Engineer: The target is 4-hydroxybenzoyl-CoA thioesterase from Eubacteriales.

Target sequence: MSEKIQYGIDPDEYVKNNPFMEYTNMKIEKISPECSEISMKITHGVTNLMGMVHGGMLYALADVVTGLTARADGKKYVTQSAHVNFIRNVSEGTVHAKGILVRRGRTITIVRSEVTDEKGNLLADVTVDMFCLGEK

Starting minibinder: MTITKEVDADDPDLDEAIIRAHGRAIRELYERGELDNPFDFDEDVSISIDVWYDPDEGKYYAEVSAERRH

The two are predicted to dock like this:
Amino acid sequence: MSEKIQYGIDPDEYVKNNPFMEYTNMKIEKISPECSEISMKITHGVTNLMGMVHGGMLYALADVVTGLTARADGKKYVTQSAHVNFIRNVSEGTVHAKGILVRRGRTITIVRSEVTDEKGNLLADVTVDMFCLGEK
Amino acid sequence: MTITKEVDADDPDLDEAIIRAHGRAIRELYERGELDNPFDFDEDVSISIDVWYDPDEGKYYAEVSAERRH
């Protein structure tokens, strides 16, 4: 079951329609309305002059994966607010992000993201409030 | 110290615009001496980011807060 639509989202089309995900090398691992997962292999394009992933990229991973969890209910969403705590950084390997549903309300869906290195060490802890714009 | 930047909510590349606004805020913190380097991680400083949308102004705000660890 490799190339299937999950909750109305085709992972390949989602990435193709979001060039930012494509050129930053983000890969969708799992889509669900409760917990979605993405990964990003670290390349020069996402690192600063110190060879560490840009902190803004850790936010971006969280924004993308929480958006997947929110939109898996078939509705449209935009980010209303997000809070990011940076814990540590990383220079190589693969970064993983989970988008874990906290609460799905009529107007606001709250999703948390845990951004980790490939060993499971926490890099960033993010909470995102997604504003519902209605049906797709 | 906290630095806040605005981004027009209708920017066609909104995610990138927000990331760039965070980068500008980080640079400003560095220029003010609140960070030891112009990058968005510093061993001696706790850094957090807030993003929010203001529908009355049609803008996103990207806010970076830095507090130096003793």

Analyst: Every structure and outcome here is a computed prediction, and nothing is measured.

Engineer: What does H22Y, in the binder's first helix, do to the strength of the complex?

Analyst: It is predicted to strengthen it greatly, and becomes the running best. His22 has no stable contact, whereas Tyr22 rests against target Gly55 and Phe86, so the larger ring probably fills a gap. Binder Asp15 also gains contact with target Phe20, Ala60 and Asp63.

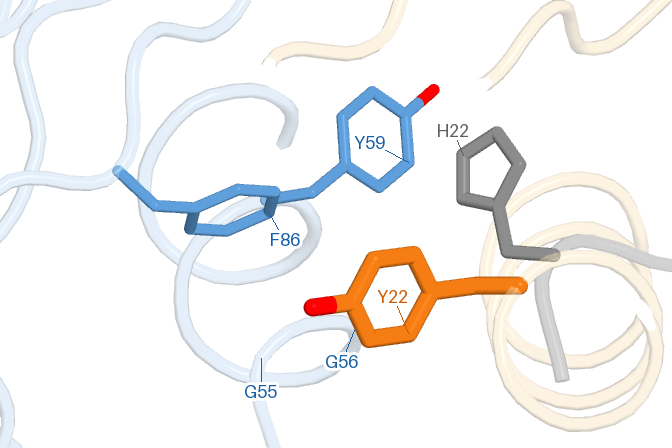
H22Y, with the old side chain gray, the new one orange, and target Gly55, Gly56, Tyr59 and Phe86 blue. Only one of the repeated predictions is pictured each time, with dashes for its possible hydrogen bonds; some don't hold up in repeat predictions, and the text doesn't count them.

Engineer: What does D15V, in the same helix, do to affinity?

Analyst: It sharply reduces predicted affinity, so Asp15 stays. Valine removes a negative charge near target Asp63, but only grazes that residue and loses target Phe20 and Ala60. Aspartate's fit may matter more than the charge repulsion.

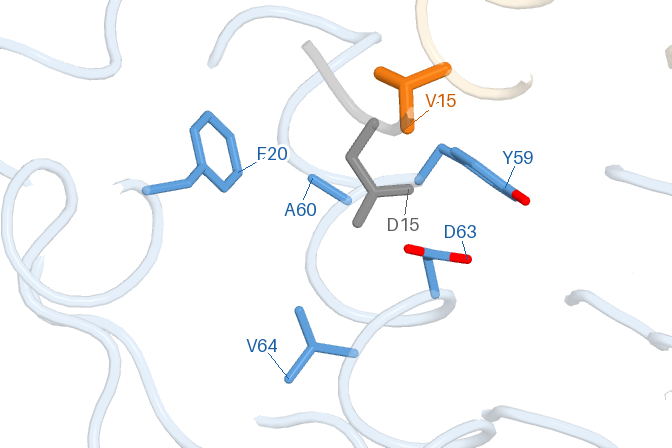
D15V beside target Phe20, Ala60 and Asp63.

Engineer: Tighter or looser binding after I49M, in the binder's second strand?

Analyst: Much looser in the model, so Ile49 stays. Methionine keeps the backbone pairing with target Val84 and adds a backbone hydrogen bond to His83, but packs only against Phe86, no longer Val84. Binder Asp15 and Glu16 also lose contacts, suggesting that in this design the helix is disturbed.

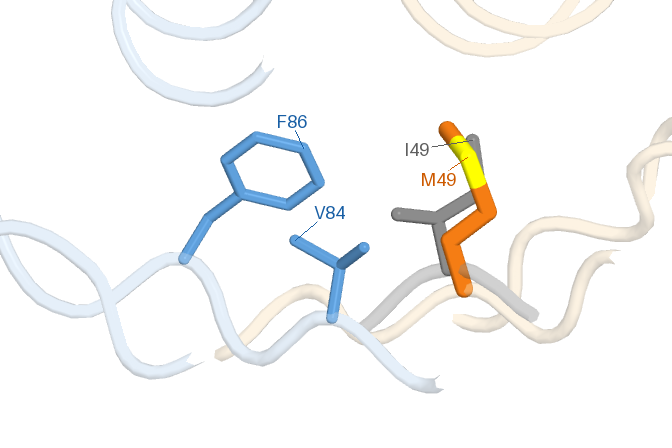
I49M beside target Val84 and Phe86.

Engineer: I need a binder at least as good as the running best. Does I19H with Y53S clear that bar?

Analyst: No, it is predicted to fall far short. Binder Ile19, in the helix, touches target Phe20, Gly56 and Met57, while binder Tyr53, in the second strand, pairs backbones with target Gln80. The variant cannot be placed reliably. Polar histidine may suit that patch poorly, but the two mutations are not separated.

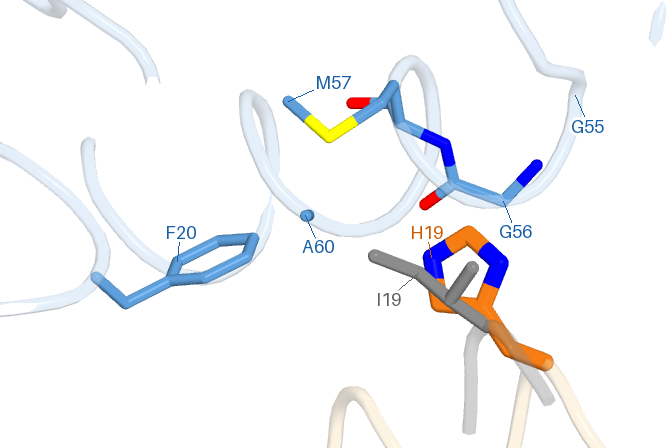
I19H, laid onto the earlier design's pose, beside target Phe20, Gly56 and Met57.

Engineer: Rank L14I against the running best: which binds more strongly?

Analyst: The running best, by a wide predicted margin. In the helix, Leu14 only brushes target Tyr59 and Thr79, and isoleucine holds no contact. Binder Asp15 and Phe41 lose some packing, so the cost may be indirect.

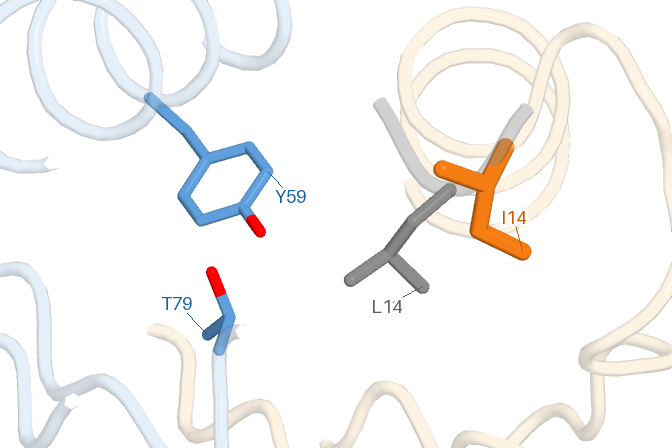
L14I beside target Tyr59 and Thr79.

Engineer: What do the loop mutations F39Y and R69E do to the strength of the complex?

Analyst: They are predicted to strengthen it, and both enter the running best. Tyr39 keeps phenylalanine's contacts with target Leu49 and Met50, adding packing and a backbone hydrogen bond with Asn48. Glu69 gives up arginine's faint touch on target Ile87, and binder Asp40 loses hydrogen bonds to target Asn48 and Gly55. Neither mutation can take the credit alone.

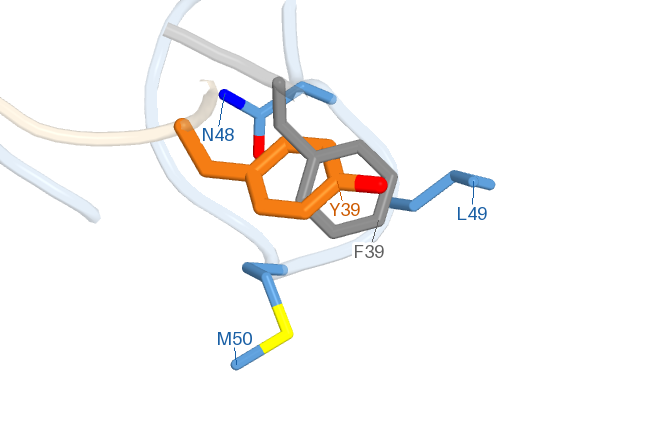
F39Y, with the old binder laid onto the new pose, beside target Asn48, Leu49 and Met50.

Engineer: How does I19L affect affinity?

Analyst: Predicted affinity drops steeply, so Ile19 stays. Isoleucine reaches target Phe20, Gly56, Met57 and Ala60, while leucine reaches only Gly56. Both are hydrophobic and equal in size, so leucine's different branching may fit awkwardly against these target helices.

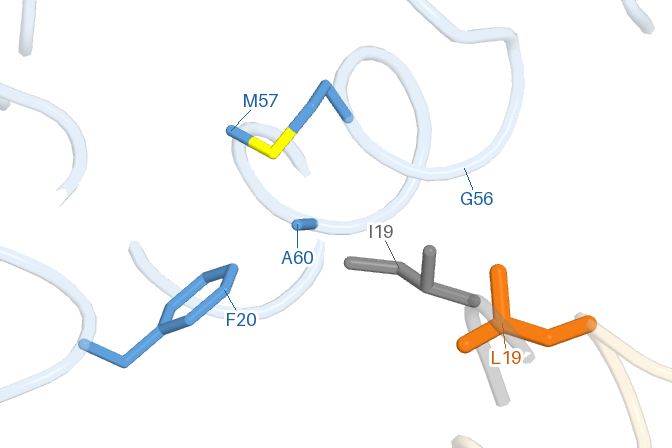
I19L beside target Phe20, Gly56, Met57 and Ala60.

Engineer: Tighter or looser after V51N, in the second strand?

Analyst: Far looser, by prediction, and it is dropped. Val51 lies against target Tyr59 and pairs backbones with Ala82, whereas the asparagine variant has no dependable docking position. Burying a polar amide without hydrogen-bond partners is a plausible cost.

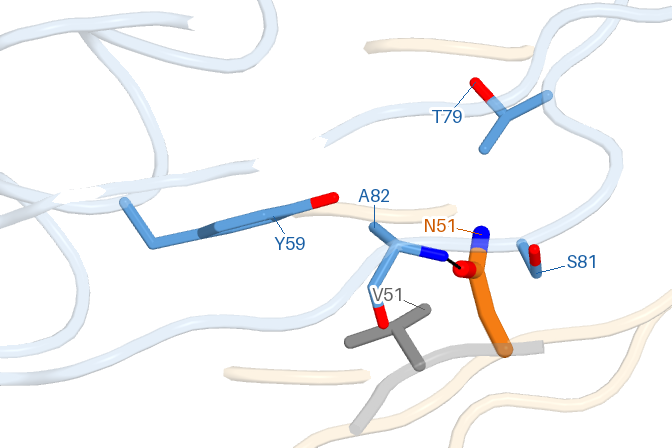
V51N beside target Tyr59, Thr79, Ser81 and Ala82.

Engineer: Does I47M, on the same strand, at least match the running best?

Analyst: No, its predicted binding falls far short. Both residues pack against target Phe86 and pair with its backbone, so the local contacts do not explain this. Elsewhere, binder Asp40 gains hydrogen bonds, but binder Glu16 loses target Phe20, and binder Ile19 loses target Gly56 and Met57. The helix may sit differently.

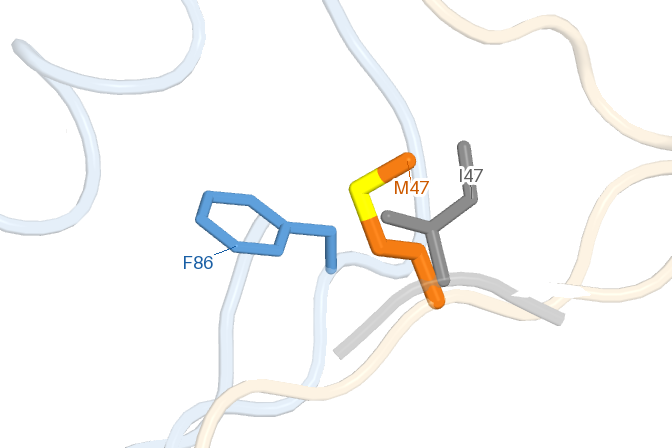
I47M beside target Phe86.

Engineer: Which binds more strongly, D15E or the running best?

Analyst: The running best is predicted to be much stronger. Glutamate adds target Ala60 and Val64 to aspartate's contacts with Phe20 and Asp63, but its charge remains near Asp63. Binder Tyr39 loses its hydrogen bond to target Asn48. The longer side chain may crowd this site.

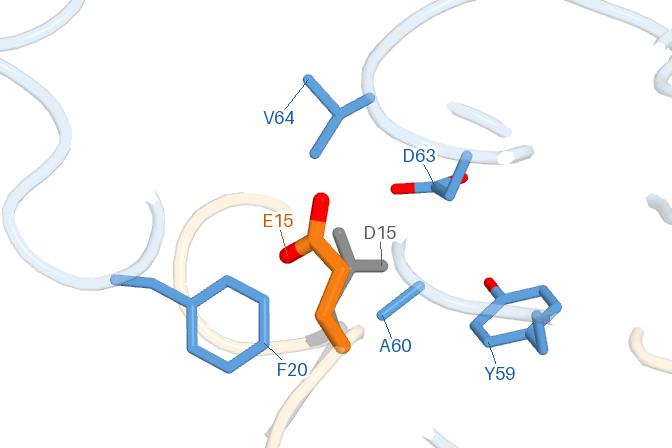
D15E beside target Phe20, Ala60, Asp63 and Val64.

Engineer: What does L14I do to the complex now that the binder carries Tyr39 and Glu69?

Analyst: Nothing notable to its predicted strength, so Leu14 stays. Neither residue holds a target contact here, while binder Asp13 and Asp40 pick up target Phe20 and Met52, respectively. The earlier penalty seems to depend on the surrounding sequence.

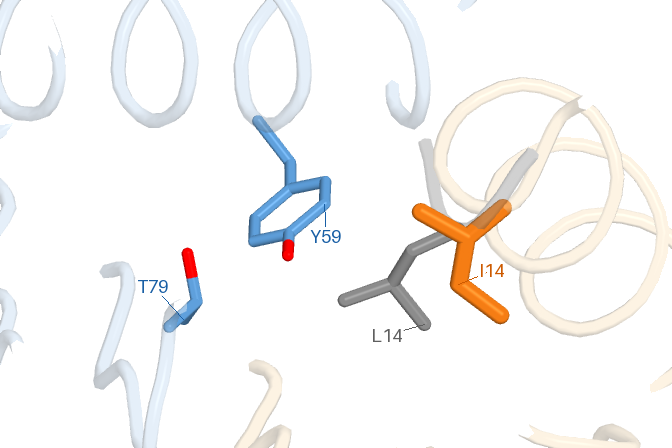
L14I near target Tyr59 and Thr79.

Engineer: What does D15E together with F41D do to affinity?

Analyst: It greatly reduces expected affinity, and neither is kept. The model finds no trustworthy arrangement for the complex. Binder Phe41 normally reaches from its loop across target Phe86, Ile87, Arg88 and Asn89, which a small charged residue probably cannot cover. But D15E is already harmful alone, so the share due to F41D is unclear.

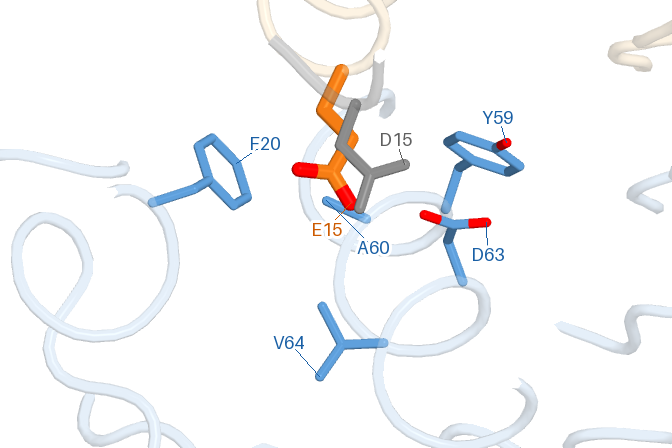
D15E near target Phe20, Tyr59 and Asp63.

Engineer: Tighter or looser with I49M on the present running best?

Analyst: Tighter in the prediction, and Met49 is carried forward. It keeps isoleucine's packing against target Val84 and Phe86 and the backbone pairing with Val84, and also reaches Tyr59. The same mutation fares badly without F39Y and R69E, so that pair may seat the binder in a way that accommodates the longer, flexible side chain.

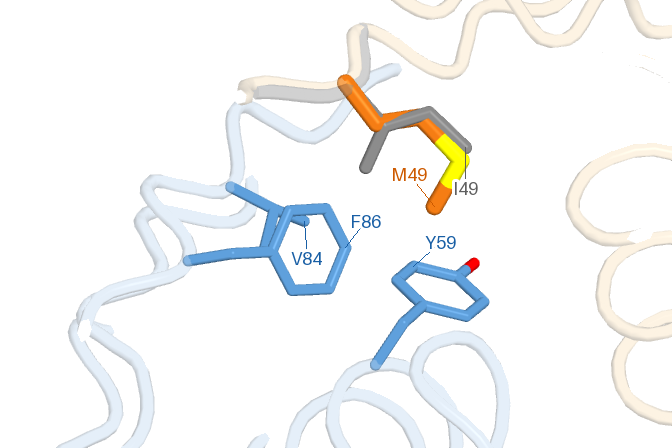
I49M beside target Tyr59, Val84 and Phe86.

Engineer: Does I19A with Y39F meet the new bar?

Analyst: Yes, it matches in predicted binding, though the running best is unchanged. Phe39 makes the same contacts as tyrosine with target Asn48, Leu49 and Met50. Ala19 retains only target Gly56, as leucine does, so lost contacts alone seem not to explain leucine's penalty. The paired mutations could also mask each other's effects.

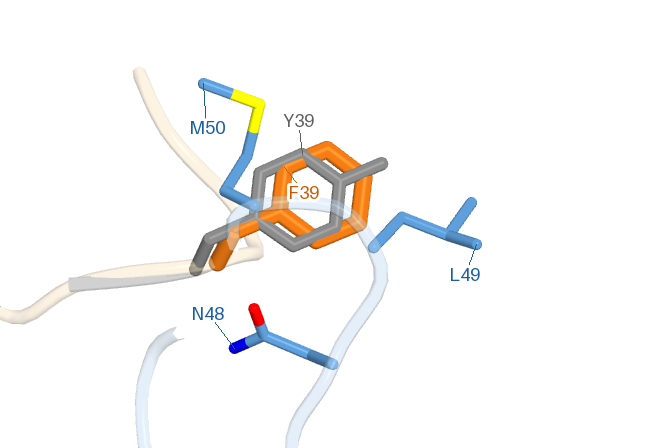
Y39F beside target Asn48, Leu49 and Met50.

Engineer: How does E16A, in the helix, rank against the running best?

Analyst: They look equivalent in the model, and Glu16 stays. Alanine still touches target Phe20 but cannot make glutamate's hydrogen bond to Tyr23. Binder Asp11 also loses its salt bridge to target Arg71. Neither polar link appears essential.

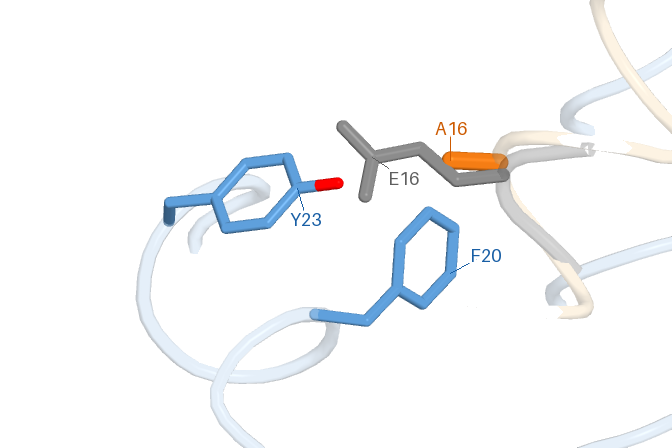
E16A beside target Phe20 and Tyr23.

Engineer: What does D11P, in the loop before the helix, do to the strength of the complex?

Analyst: Nothing notable is predicted, so Asp11 stays. Proline gives up the salt bridge with target Arg71 and makes no lasting contact in return. Salt bridges often contribute little when water competes for both charges, which may apply here.

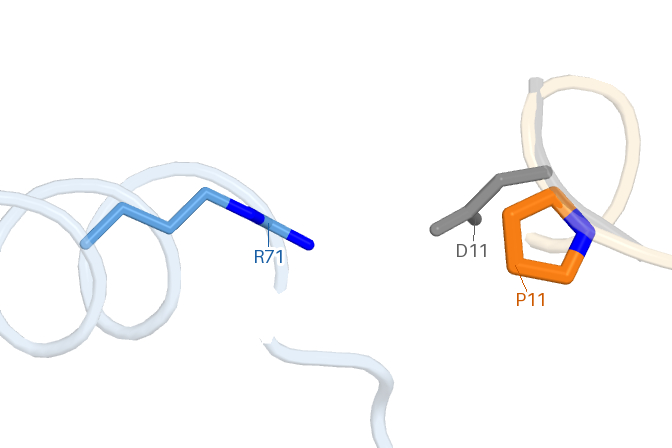
D11P beside target Arg71.

Engineer: And what does W52N, in the second strand, do to affinity?

Analyst: It leaves predicted affinity about the same, and Trp52 stays. Tryptophan leans on target Ser81, while asparagine only skims Gln80 and Ser81. Binder Tyr53 gains packing against target Gln80. The large ring seems dispensable.

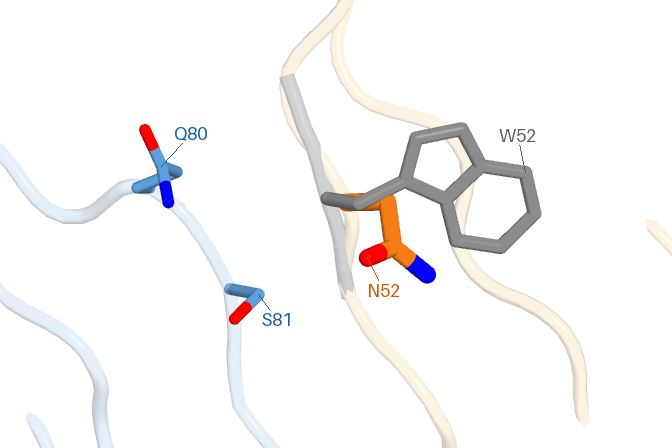
W52N beside target Gln80 and Ser81.

Engineer: This round has Y22E. Tighter or looser?

Analyst: Far looser, the model predicts, so Tyr22 stays. Its ring covers target Gly55, Gly56 and Phe86, and with glutamate no reliable binding mode emerges. Glycines leave backbone exposed for a flat ring to lie on, whereas burying a charge there is probably costly.

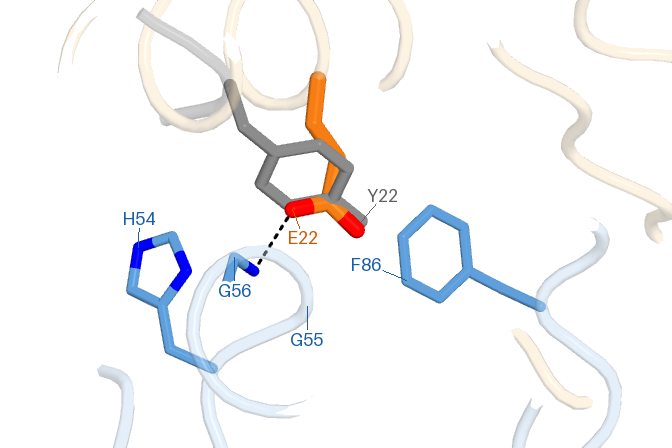
Y22E beside target His54, Gly55, Gly56 and Phe86.

Engineer: Is I47F at least as good as the running best?

Analyst: No, its expected binding is much weaker. Phenylalanine preserves the packing and backbone pairing with target Phe86, but binder Tyr39 loses its bond to target Asn48, and binder Asp11 its salt bridge. As with methionine, a different shape may disturb the fit elsewhere, though the contacts do not settle it.

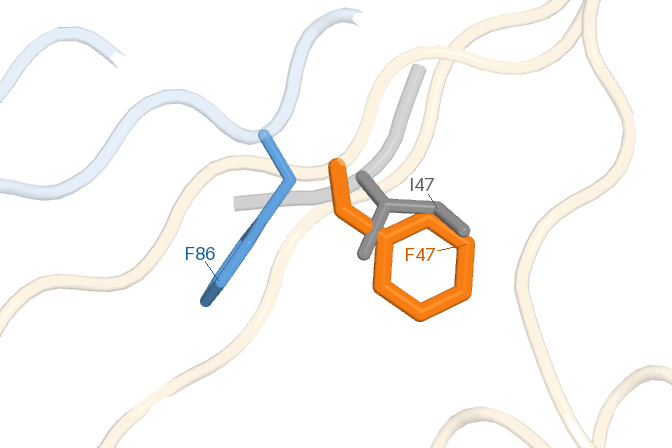
I47F beside target Phe86.

Engineer: Which design is best overall?

Analyst: The one carrying H22Y, F39Y, I49M and R69E, which is predicted to bind far better than the start.

Its sequence: MTITKEVDADDPDLDEAIIRAYGRAIRELYERGELDNPYDFDEDVSISMDVWYDPDEGKYYAEVSAEREH

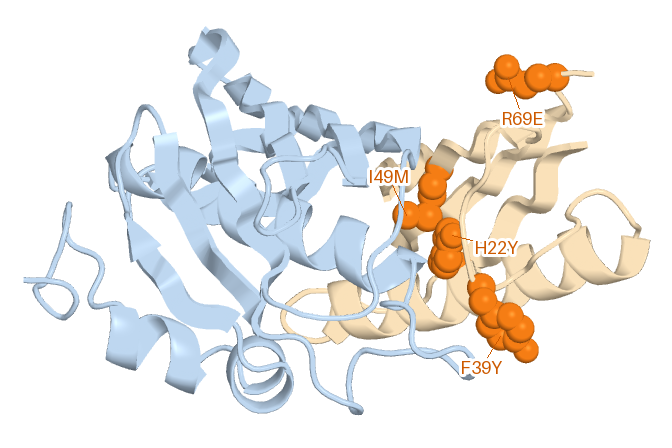
The final complex, with the target pale blue, the binder pale orange and side chains that differ from the start as orange spheres.

Engineer: What does this target want from a binder?

Analyst: The predictions favor a binder strand whose residues 47, 49, 51 and 53 pair backbones with target Phe86, Val84, Ala82 and Gln80. Its packing face should be hydrophobic, with isoleucine at 47, valine at 51 and methionine at 49, although that methionine helps only in the design with Tyr39 and Glu69.

They also favor aromatic rings: binder Tyr22 over target Gly55, Gly56 and Phe86, tyrosine or perhaps phenylalanine at binder 39 against target Asn48 to Met50, and probably binder Phe41 along target Phe86 to Asn89. The binder helix does best with aspartate at 15 and isoleucine at 19, with alanine at 19 tolerated alongside Y39F. Binder positions 11, 16 and 52 each accept the substitution tried.

On the binder, the predictions argue against glutamate at 22, asparagine at 51, leucine at 19, methionine or phenylalanine at 47, and valine or glutamate at 15. Even conservative mutations can be costly, and their effects can change with the rest of the sequence.